# Fitting a small binder to an IS200-like transposase domain

The surface covered by the binder combines a helical patch with neighbouring loops, one of them near the end of the target chain. The target is a transposase IS200-like domain-containing protein from Bacteroidota, and the binder is a 66-residue miniprotein that lays a helix across it.

Target sequence: MTIRRELETTAGIFFITFTCYSWLPLFTITDGYGLVYKQFDVLRSEQHAIVGYVTMPNHVHVLVSFTGQVNSINSRIGTLKRFLAYDLVKLLKLRKEIVVLQYLADGVNTYDRKKGKLHEVFEPSFDIKQCYTTRFLKQKLEYIHANPCRGKWRLCVSPEEYVHSSANYYLTGQPGIYRVRHYLDL

Starting binder: MKHKVDPEVVADKATKIITATITVIIKKDGSTPEEDEKAMRKLLLKLRVAQVWVAEKVKFYLRQLQ

This is the structural model for those sequences.
Amino acid sequence: MTIRRELETTAGIFFITFTCYSWLPLFTITDGYGLVYKQFDVLRSEQHAIVGYVTMPNHVHVLVSFTGQVNSINSRIGTLKRFLAYDLVKLLKLRKEIVVLQYLADGVNTYDRKKGKLHEVFEPSFDIKQCYTTRFLKQKLEYIHANPCRGKWRLCVSPEEYVHSSANYYLTGQPGIYRVRHYLDL
Amino acid sequence: MKHKVDPEVVADKATKIITATITVIIKKDGSTPEEDEKAMRKLLLKLRVAQVWVAEKVKFYLRQLQ
């Protein structure tokens, strides 16, 4: 006798961090937090799940559960950053952020400039770590939810008060402004 | 009737005053016009970032007064 369950463990949960060029608070400058949610929606349309997140004024942390259909997670996140960068530049132009736009333009190296790149919106590197255990995942959720409560960009007293994170969902059960998939519901 | 302080307005006014003051003070002897413009753009960027930070801190402290 054989008990069979198809276990779909072809992908995993990844902790991803990317940062605005020179740590500039571009999400606050543009009020462009919704652009991040737009890109999360693209990931969801590809059957991936957003497990947790925080968008700080100058960087993003996100936990993504990828299905087994992604050839390269690094490449996929690079594409996300590229589209997000285009949209952020559009908002900077609409808001007439000339000083910021000039700085981002000055950040483009000679090689990329010859290829037509006009603005350096994000730091070129980003950090990706696979969450191999529930303990590690929970540690990262706690870490990112606490981010707005400390440091230079202390924006709230308690994690659930920060609008642009999944903290309220995980701490109270009430959805925040962007609904995530609880890691227990994957 | 209570009027709420608008943190973005407070930060904008403070930045304009500081920018005007610093512009008067920083011009260097012997620099070229290009060097002056580059220094000014760098300073204006720092002030823009400070303005954003101040606006967020004002919002934070106003929420604590409720």

Every structure and effect described here is computed, not measured. Each design makes replacements in the binder and is compared with the baseline, the best design so far.

## 1. Positions 44, 48 and 60

Is methionine in place of Leu44, with asparagine in place of Arg48 and glutamine in place of Phe60, better, worse or a tie? Far worse, by prediction.

No reliable pose emerges. In the baseline, Leu44 touches target Val99, Arg48 forms a salt bridge with target Glu97, and Phe60 lies against the target's Arg154–Val157 loop. Losing both a positive charge and an aromatic ring plausibly weakens separate footholds.

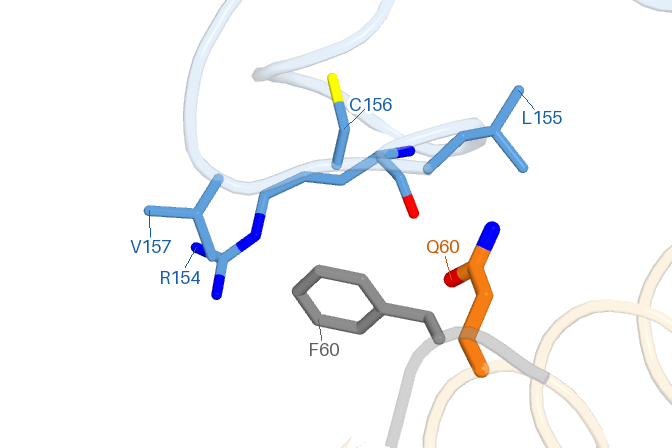
Glutamine in place of Phe60, laid onto the earlier pose beside target Arg154–Val157, with the old side chain gray, the new one orange and the target blue. Each close-up shows one of several predicted models, with close polar atoms joined by dashes; some don't hold up in repeat predictions, and the text doesn't count them.

## 2. Positions 3 and 60

Should tyrosine in place of His3, with leucine in place of Phe60, count as a downgrade? No, it is predicted to be a lateral move.

Position 3, on a binder strand, makes no lasting target contact either way. Leu60 keeps target Leu155 and Cys156 but lets go of Arg154 and Val157, suggesting that a smaller hydrophobic group can suffice.

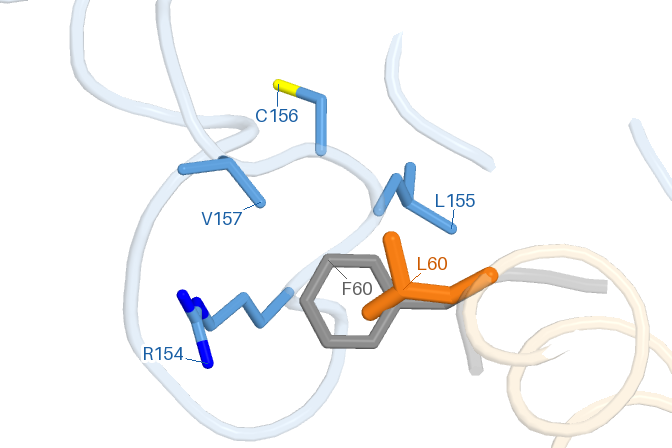
Leucine in place of Phe60, near target Arg154–Val157.

## 3. Positions 45 and 56

With phenylalanine in place of Leu45 and threonine in place of Glu56, is binding better, worse or the same? The prediction is much worse.

The binder's placement becomes uncertain. Leu45 normally nestles among target Leu24, Val99, Val100 and Tyr103, where a rigid ring may not fit. Threonine may also be too short to follow Glu56 along target Thr28, Trp153 and Leu155.

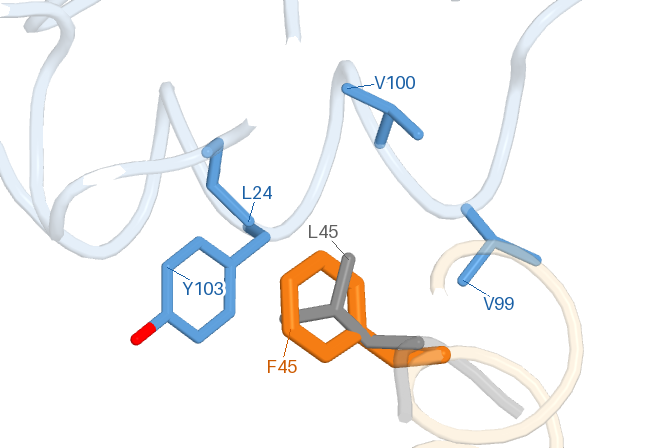
Phenylalanine in place of Leu45, near target Leu24, Val99, Val100 and Tyr103.

## 4. Positions 48, 56, 57 and 64

What happens to binding with tyrosine in place of Arg48, arginine in place of Glu56, alanine in place of Lys57 and isoleucine in place of Gln64? Predicted binding is severely impaired.

Tyrosine cannot form the salt bridge to target Glu97, position 56 reverses charge, and alanine lacks the reach of Lys57, which hydrogen-bonds to the backbone of target Arg154. Gln64 only grazes target Val157. Without a dependable pose, these possible causes stay entangled.

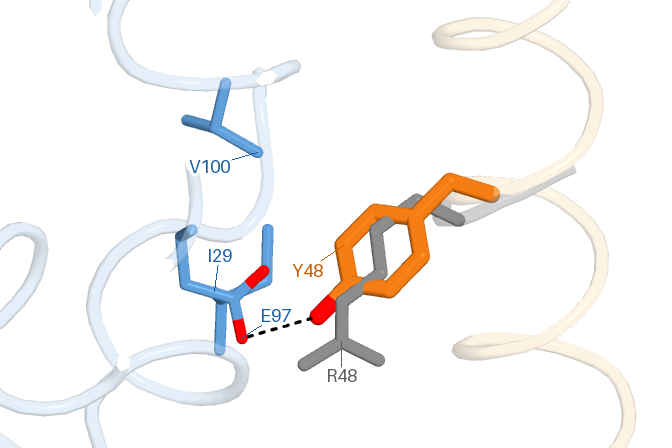
Tyrosine in place of Arg48, near target Ile29, Glu97 and Val100.

## 5. Positions 49 and 60

Which verdict fits tryptophan in place of Val49 and serine in place of Phe60: better, worse or tie? Worse, by a wide computed margin.

Again no arrangement is convincing. Val49 sits against target Pro25, where tryptophan could crowd the helix, while serine offers the target's Arg154–Val157 loop little hydrophobic surface.

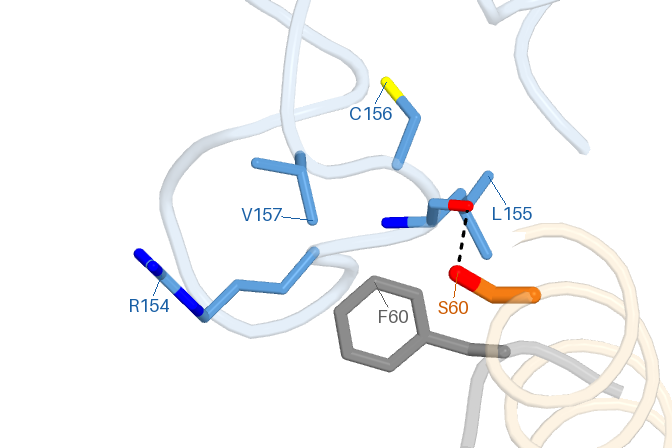
Serine in place of Phe60, near target Arg154–Val157.

## 6. Positions 44 and 48

Is phenylalanine in place of Leu44, with methionine in place of Arg48, a step down? Yes, a large predicted downgrade.

The complex has no trustworthy pose. Methionine is long and flexible like arginine, but has no charge to pair with target Glu97. That may explain the drop, as may the added bulk beside target Val99.

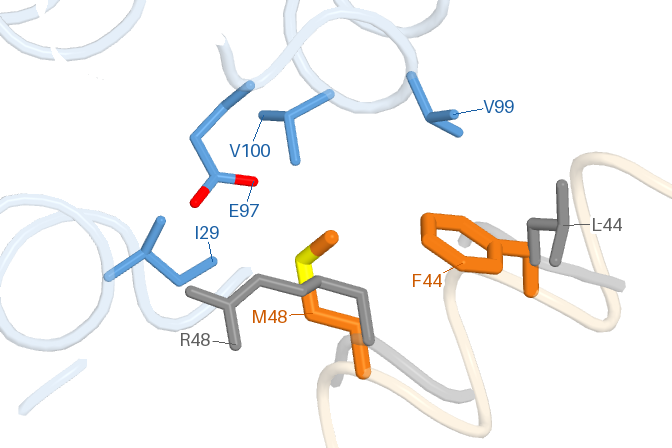
Methionine in place of Arg48 and phenylalanine in place of Leu44, near target Ile29, Glu97, Val99 and Val100.

## 7. Positions 41 and 57

Does leucine in place of Arg41, with glutamine in place of Lys57, bind better, worse or the same? Better, as modelled, and this becomes the baseline.

Arg41 only brushes target Val99, Gln102 and Asp106, whereas leucine settles against Val99, Gln102 and Tyr103, a largely nonpolar patch. Gln57 keeps the hydrogen bond to the backbone of target Arg154, and being neutral may suit that positive neighbour. Either replacement could contribute.

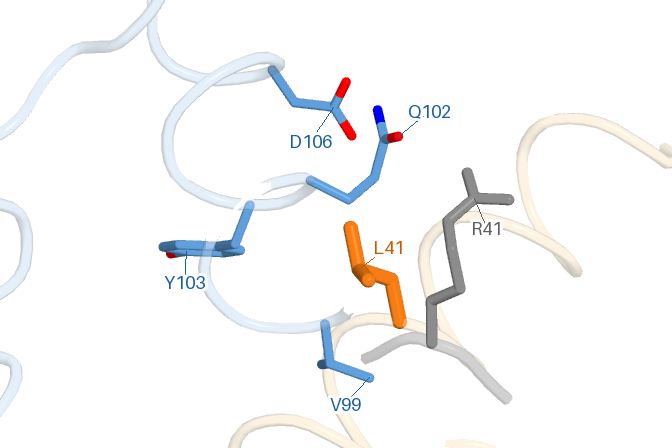
Leucine in place of Arg41, near target Val99, Gln102, Tyr103 and Asp106.

## 8. Positions 41, 49 and 56

What do phenylalanine in place of Leu41, alanine in place of Val49 and lysine in place of Glu56 do to binding? They are predicted to impair it badly.

No clear pose remains. Phenylalanine enlarges the side chain beside target Tyr103, alanine offers less to target Pro25, and lysine brings positive charge toward a target loop already carrying Lys152 and Arg154. Any of these might unsettle the fit.

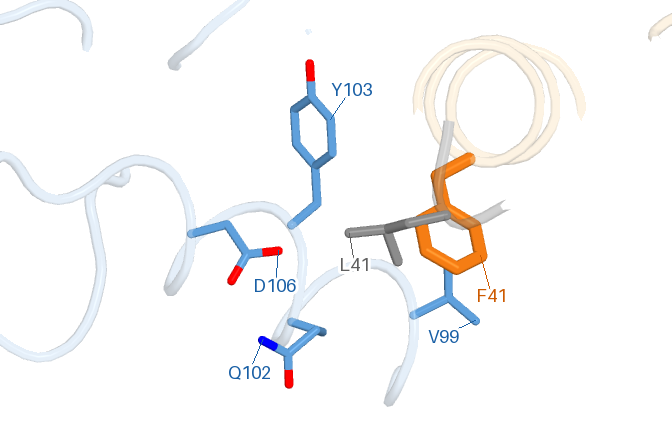
Phenylalanine in place of Leu41, near target Val99, Gln102, Tyr103 and Asp106.

## 9. Positions 6, 7 and 60

Are asparagine in place of Asp6, leucine in place of Pro7 and leucine in place of Phe60 together better, worse or a tie? Better in the prediction, so all three carry forward.

Neither strand position, 6 or 7, steadily touches the target. Leu60 contacts only target Arg154 and Cys156, while binder Val52 gains packing on target Trp153 and binder Gln64 on target Val157. Since Leu60 also appears in the tied design 2, the strand replacements may help indirectly, but the contacts leave this open.

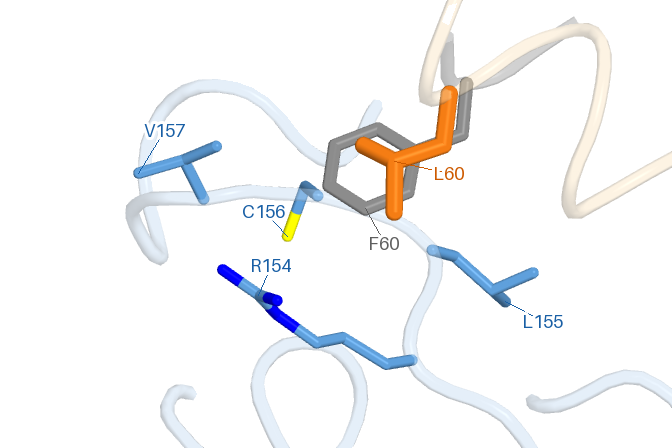
Leucine in place of Phe60, beside target Arg154–Val157.

## 10. Positions 45 and 60

Would histidine in place of Leu45, with phenylalanine in place of Leu60, be a downgrade? Yes, a steep one by prediction.

Phe60 again spans target Arg154–Val157. His45, however, keeps only target Leu24 and Tyr103, losing Val99 and Val100, and binder Leu41 and Leu44 also leave Val99. A polar ring seems poorly suited to this greasy patch.

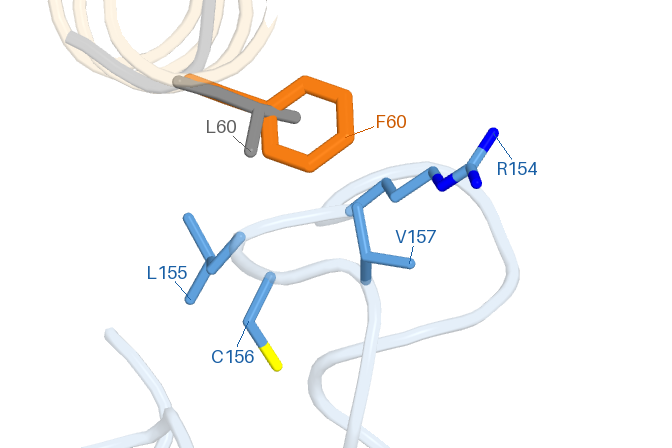
Phenylalanine in place of Leu60, near target Arg154–Val157.

## 11. Positions 3, 43, 45 and 60

With tyrosine in place of His3, phenylalanine in place of Leu43, valine in place of Leu45 and phenylalanine in place of Leu60, is binding better, worse or the same? It is predicted to be better, giving a new baseline.

Val45 holds target Leu24, Val99 and Tyr103, though not Val100. Binder Leu41 and Lys42 gain contact with Tyr103 as Leu44 eases off Val99, so the smaller valine may let the helix reseat. Phe60 covers target Arg154–Val157, while Tyr3 and Phe43 make no steady contact. No single replacement can claim the gain, but Phe60's presence here points to His45 as the problem in design 10.

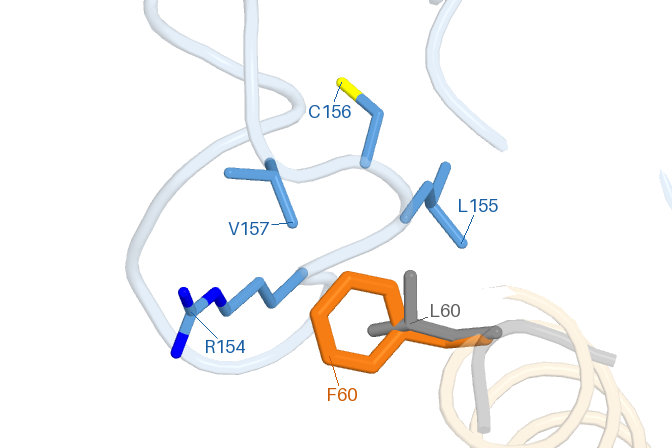
Phenylalanine in place of Leu60, beside target Arg154–Val157.

## 12. Positions 41 and 56

How do phenylalanine in place of Leu41 and glutamine in place of Glu56 affect binding? They weaken it, according to the prediction.

Phe41 keeps target Gln102 but loses Tyr103. Binder Lys42 also leaves Tyr103, and Val45 loses target Leu24 and Val99, as though the helix were lifted. Gln56 preserves the packing of glutamate, though its missing charge could matter.

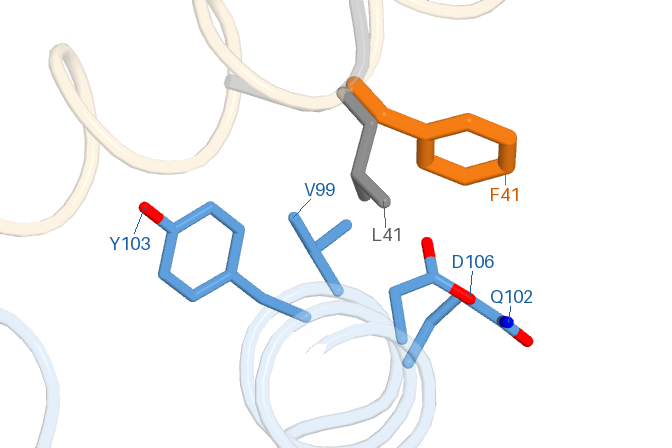
Phenylalanine in place of Leu41, beside target Val99, Gln102, Tyr103 and Asp106.

## 13. Positions 41, 52 and 56

Do methionine in place of Leu41, histidine in place of Val52 and tyrosine in place of Glu56 rate as better, worse or a tie? Much worse, as computed.

Met41 keeps leucine's contacts. His52 trades target Pro25, Thr28 and Trp153 for Ile29, and Tyr56 retains only target Leu155. Binder Trp53 and Gln57 lose their hydrogen bonds to the backbone of target Lys152 and Arg154, respectively. The new rings probably push the helix off this loop.

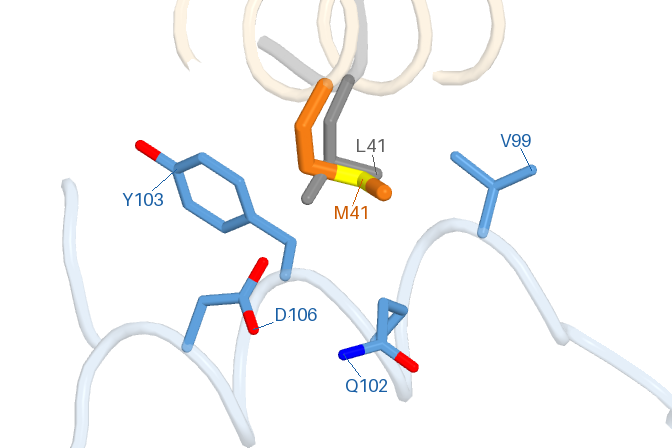
Methionine in place of Leu41, near target Val99, Gln102, Tyr103 and Asp106.

## 14. Positions 41, 52, 60 and 63

Is it a downgrade to have tyrosine in place of Leu41, methionine in place of Val52, valine in place of Phe60 and methionine in place of Arg63? Yes, the predicted loss is large.

Tyr41 keeps only target Gln102, Met52 only Thr28, and Val60 only Leu155. Met63 cannot make arginine's hydrogen bond to the backbone of target Leu155, and binder Trp53 loses its bond to target Lys152. Binder Leu7 and Val9 now reach target Trp153, suggesting a shifted pose.

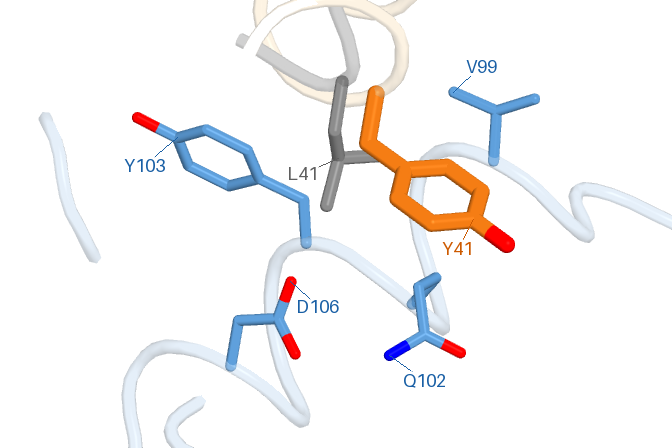
Tyrosine in place of Leu41, near target Val99, Gln102, Tyr103 and Asp106.

## 15. Positions 52, 60 and 64

Does tyrosine in place of Val52, with tryptophan in place of Phe60 and threonine in place of Gln64, leave binding better, worse or the same? Far worse in the model.

Trp60 keeps phenylalanine's partners, and position 64 still just skims target Val157. Tyr52 gains a hydrogen bond to target Glu97 but abandons Pro25 and Trp153. Binder Trp53 loses its backbone bond, and Glu56 leaves target Trp153 and Leu155. Once more, bulk at 52 seems to displace its neighbours.

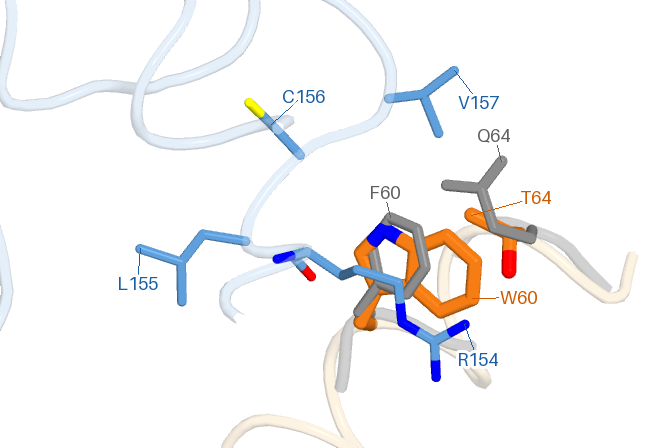
Tryptophan in place of Phe60 and threonine in place of Gln64, near target Arg154–Val157.

## 16. Positions 42, 44, 56 and 60

What is the effect of arginine in place of Lys42, isoleucine in place of Leu44, leucine in place of Glu56 and methionine in place of Phe60? Binding is expected to weaken.

Arg42 keeps target Tyr103, Ile44 sits closer against target Val99, and Leu56 retains glutamate's partners. Met60 loses target Cys156 and Val157. Leu60 shows that partial coverage can be tolerated, so the lost charge at 56 is also a suspect.

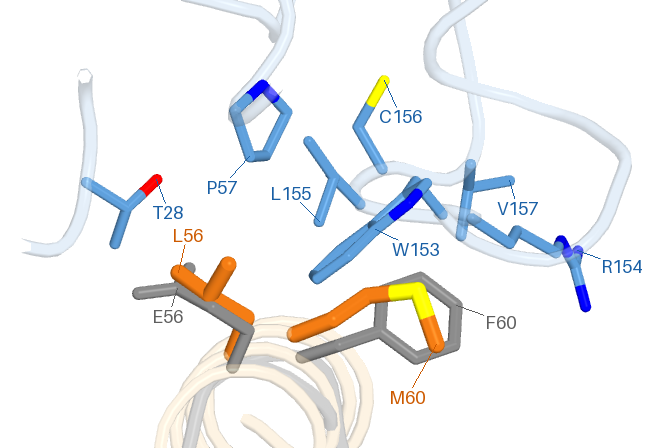
Leucine in place of Glu56 and methionine in place of Phe60, near target Thr28, Pro57 and Trp153–Val157.

## 17. Positions 41, 48 and 60

Is phenylalanine in place of Leu41, with glutamate in place of Arg48 and asparagine in place of Phe60, better, worse or a tie? Predicted to be far worse.

Glu48 puts a negative charge beside target Glu97, likely turning attraction into repulsion. Phe41 adds target Val99, but binder Val45 loses target Leu24. Asn60 hydrogen-bonds to the backbone of target Arg154 while giving up Val157.

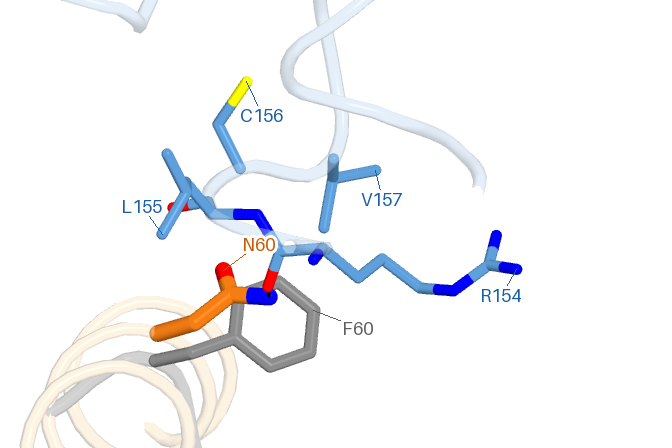
Asparagine in place of Phe60, near target Arg154–Val157.

## 18. Positions 42 and 64

Should arginine in place of Lys42, with lysine in place of Gln64, be considered a downgrade? No, predicted binding is about level, and the baseline stays.

Arg42 loosens its contact with target Tyr103, and Lys64 approaches the similarly charged target Arg154, while binder Leu44 regains target Val99. These peripheral changes may be minor or may cancel.

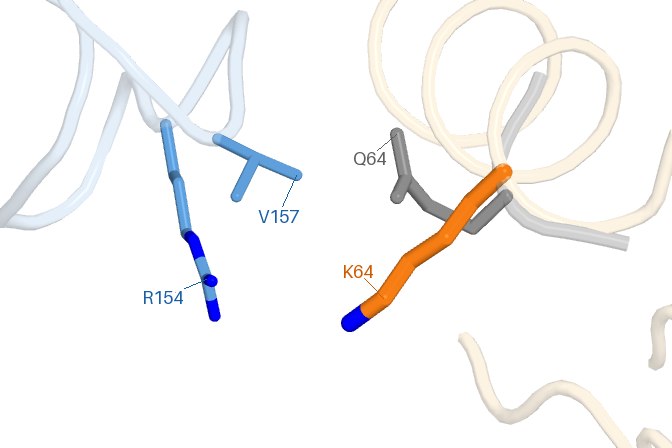
Lysine in place of Gln64, near target Arg154 and Val157.

## What this target wants from a binder

Design 11 is the best overall, with a confidently modelled interface and predicted binding far better than the start. It carries Tyr3, Asn6, Leu7, Leu41, Phe43, Val45 and Gln57.

Final binder: MKYKVNLEVVADKATKIITATITVIIKKDGSTPEEDEKAMLKFLVKLRVAQVWVAEQVKFYLRQLQ

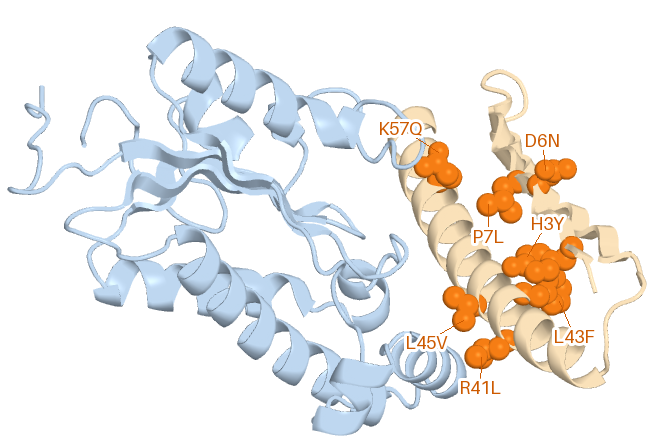
The final complex, with the target pale blue, the binder pale orange and side chains that differ from the start as orange spheres.

Because replacements always come in groups, each preference is an inference. Against the target's Leu24, Val99 and Tyr103 patch, the predictions favor compact aliphatic side chains: leucine at binder position 41 and valine at 45, with Lys42 alongside. In the middle, they favor Arg48 paired with target Glu97, and valines at 49 and 52 against target Pro25.

Along the target's Lys152–Val157 loop, they favor backbone hydrogen bonds from binder Trp53, Gln57 and Arg63, glutamate at 56, and phenylalanine or leucine at 60. They argue against rings at 41 or 45, resizing Val49, enlarging Val52, removing or reversing the charge at 48 or 56, and polar side chains at 60.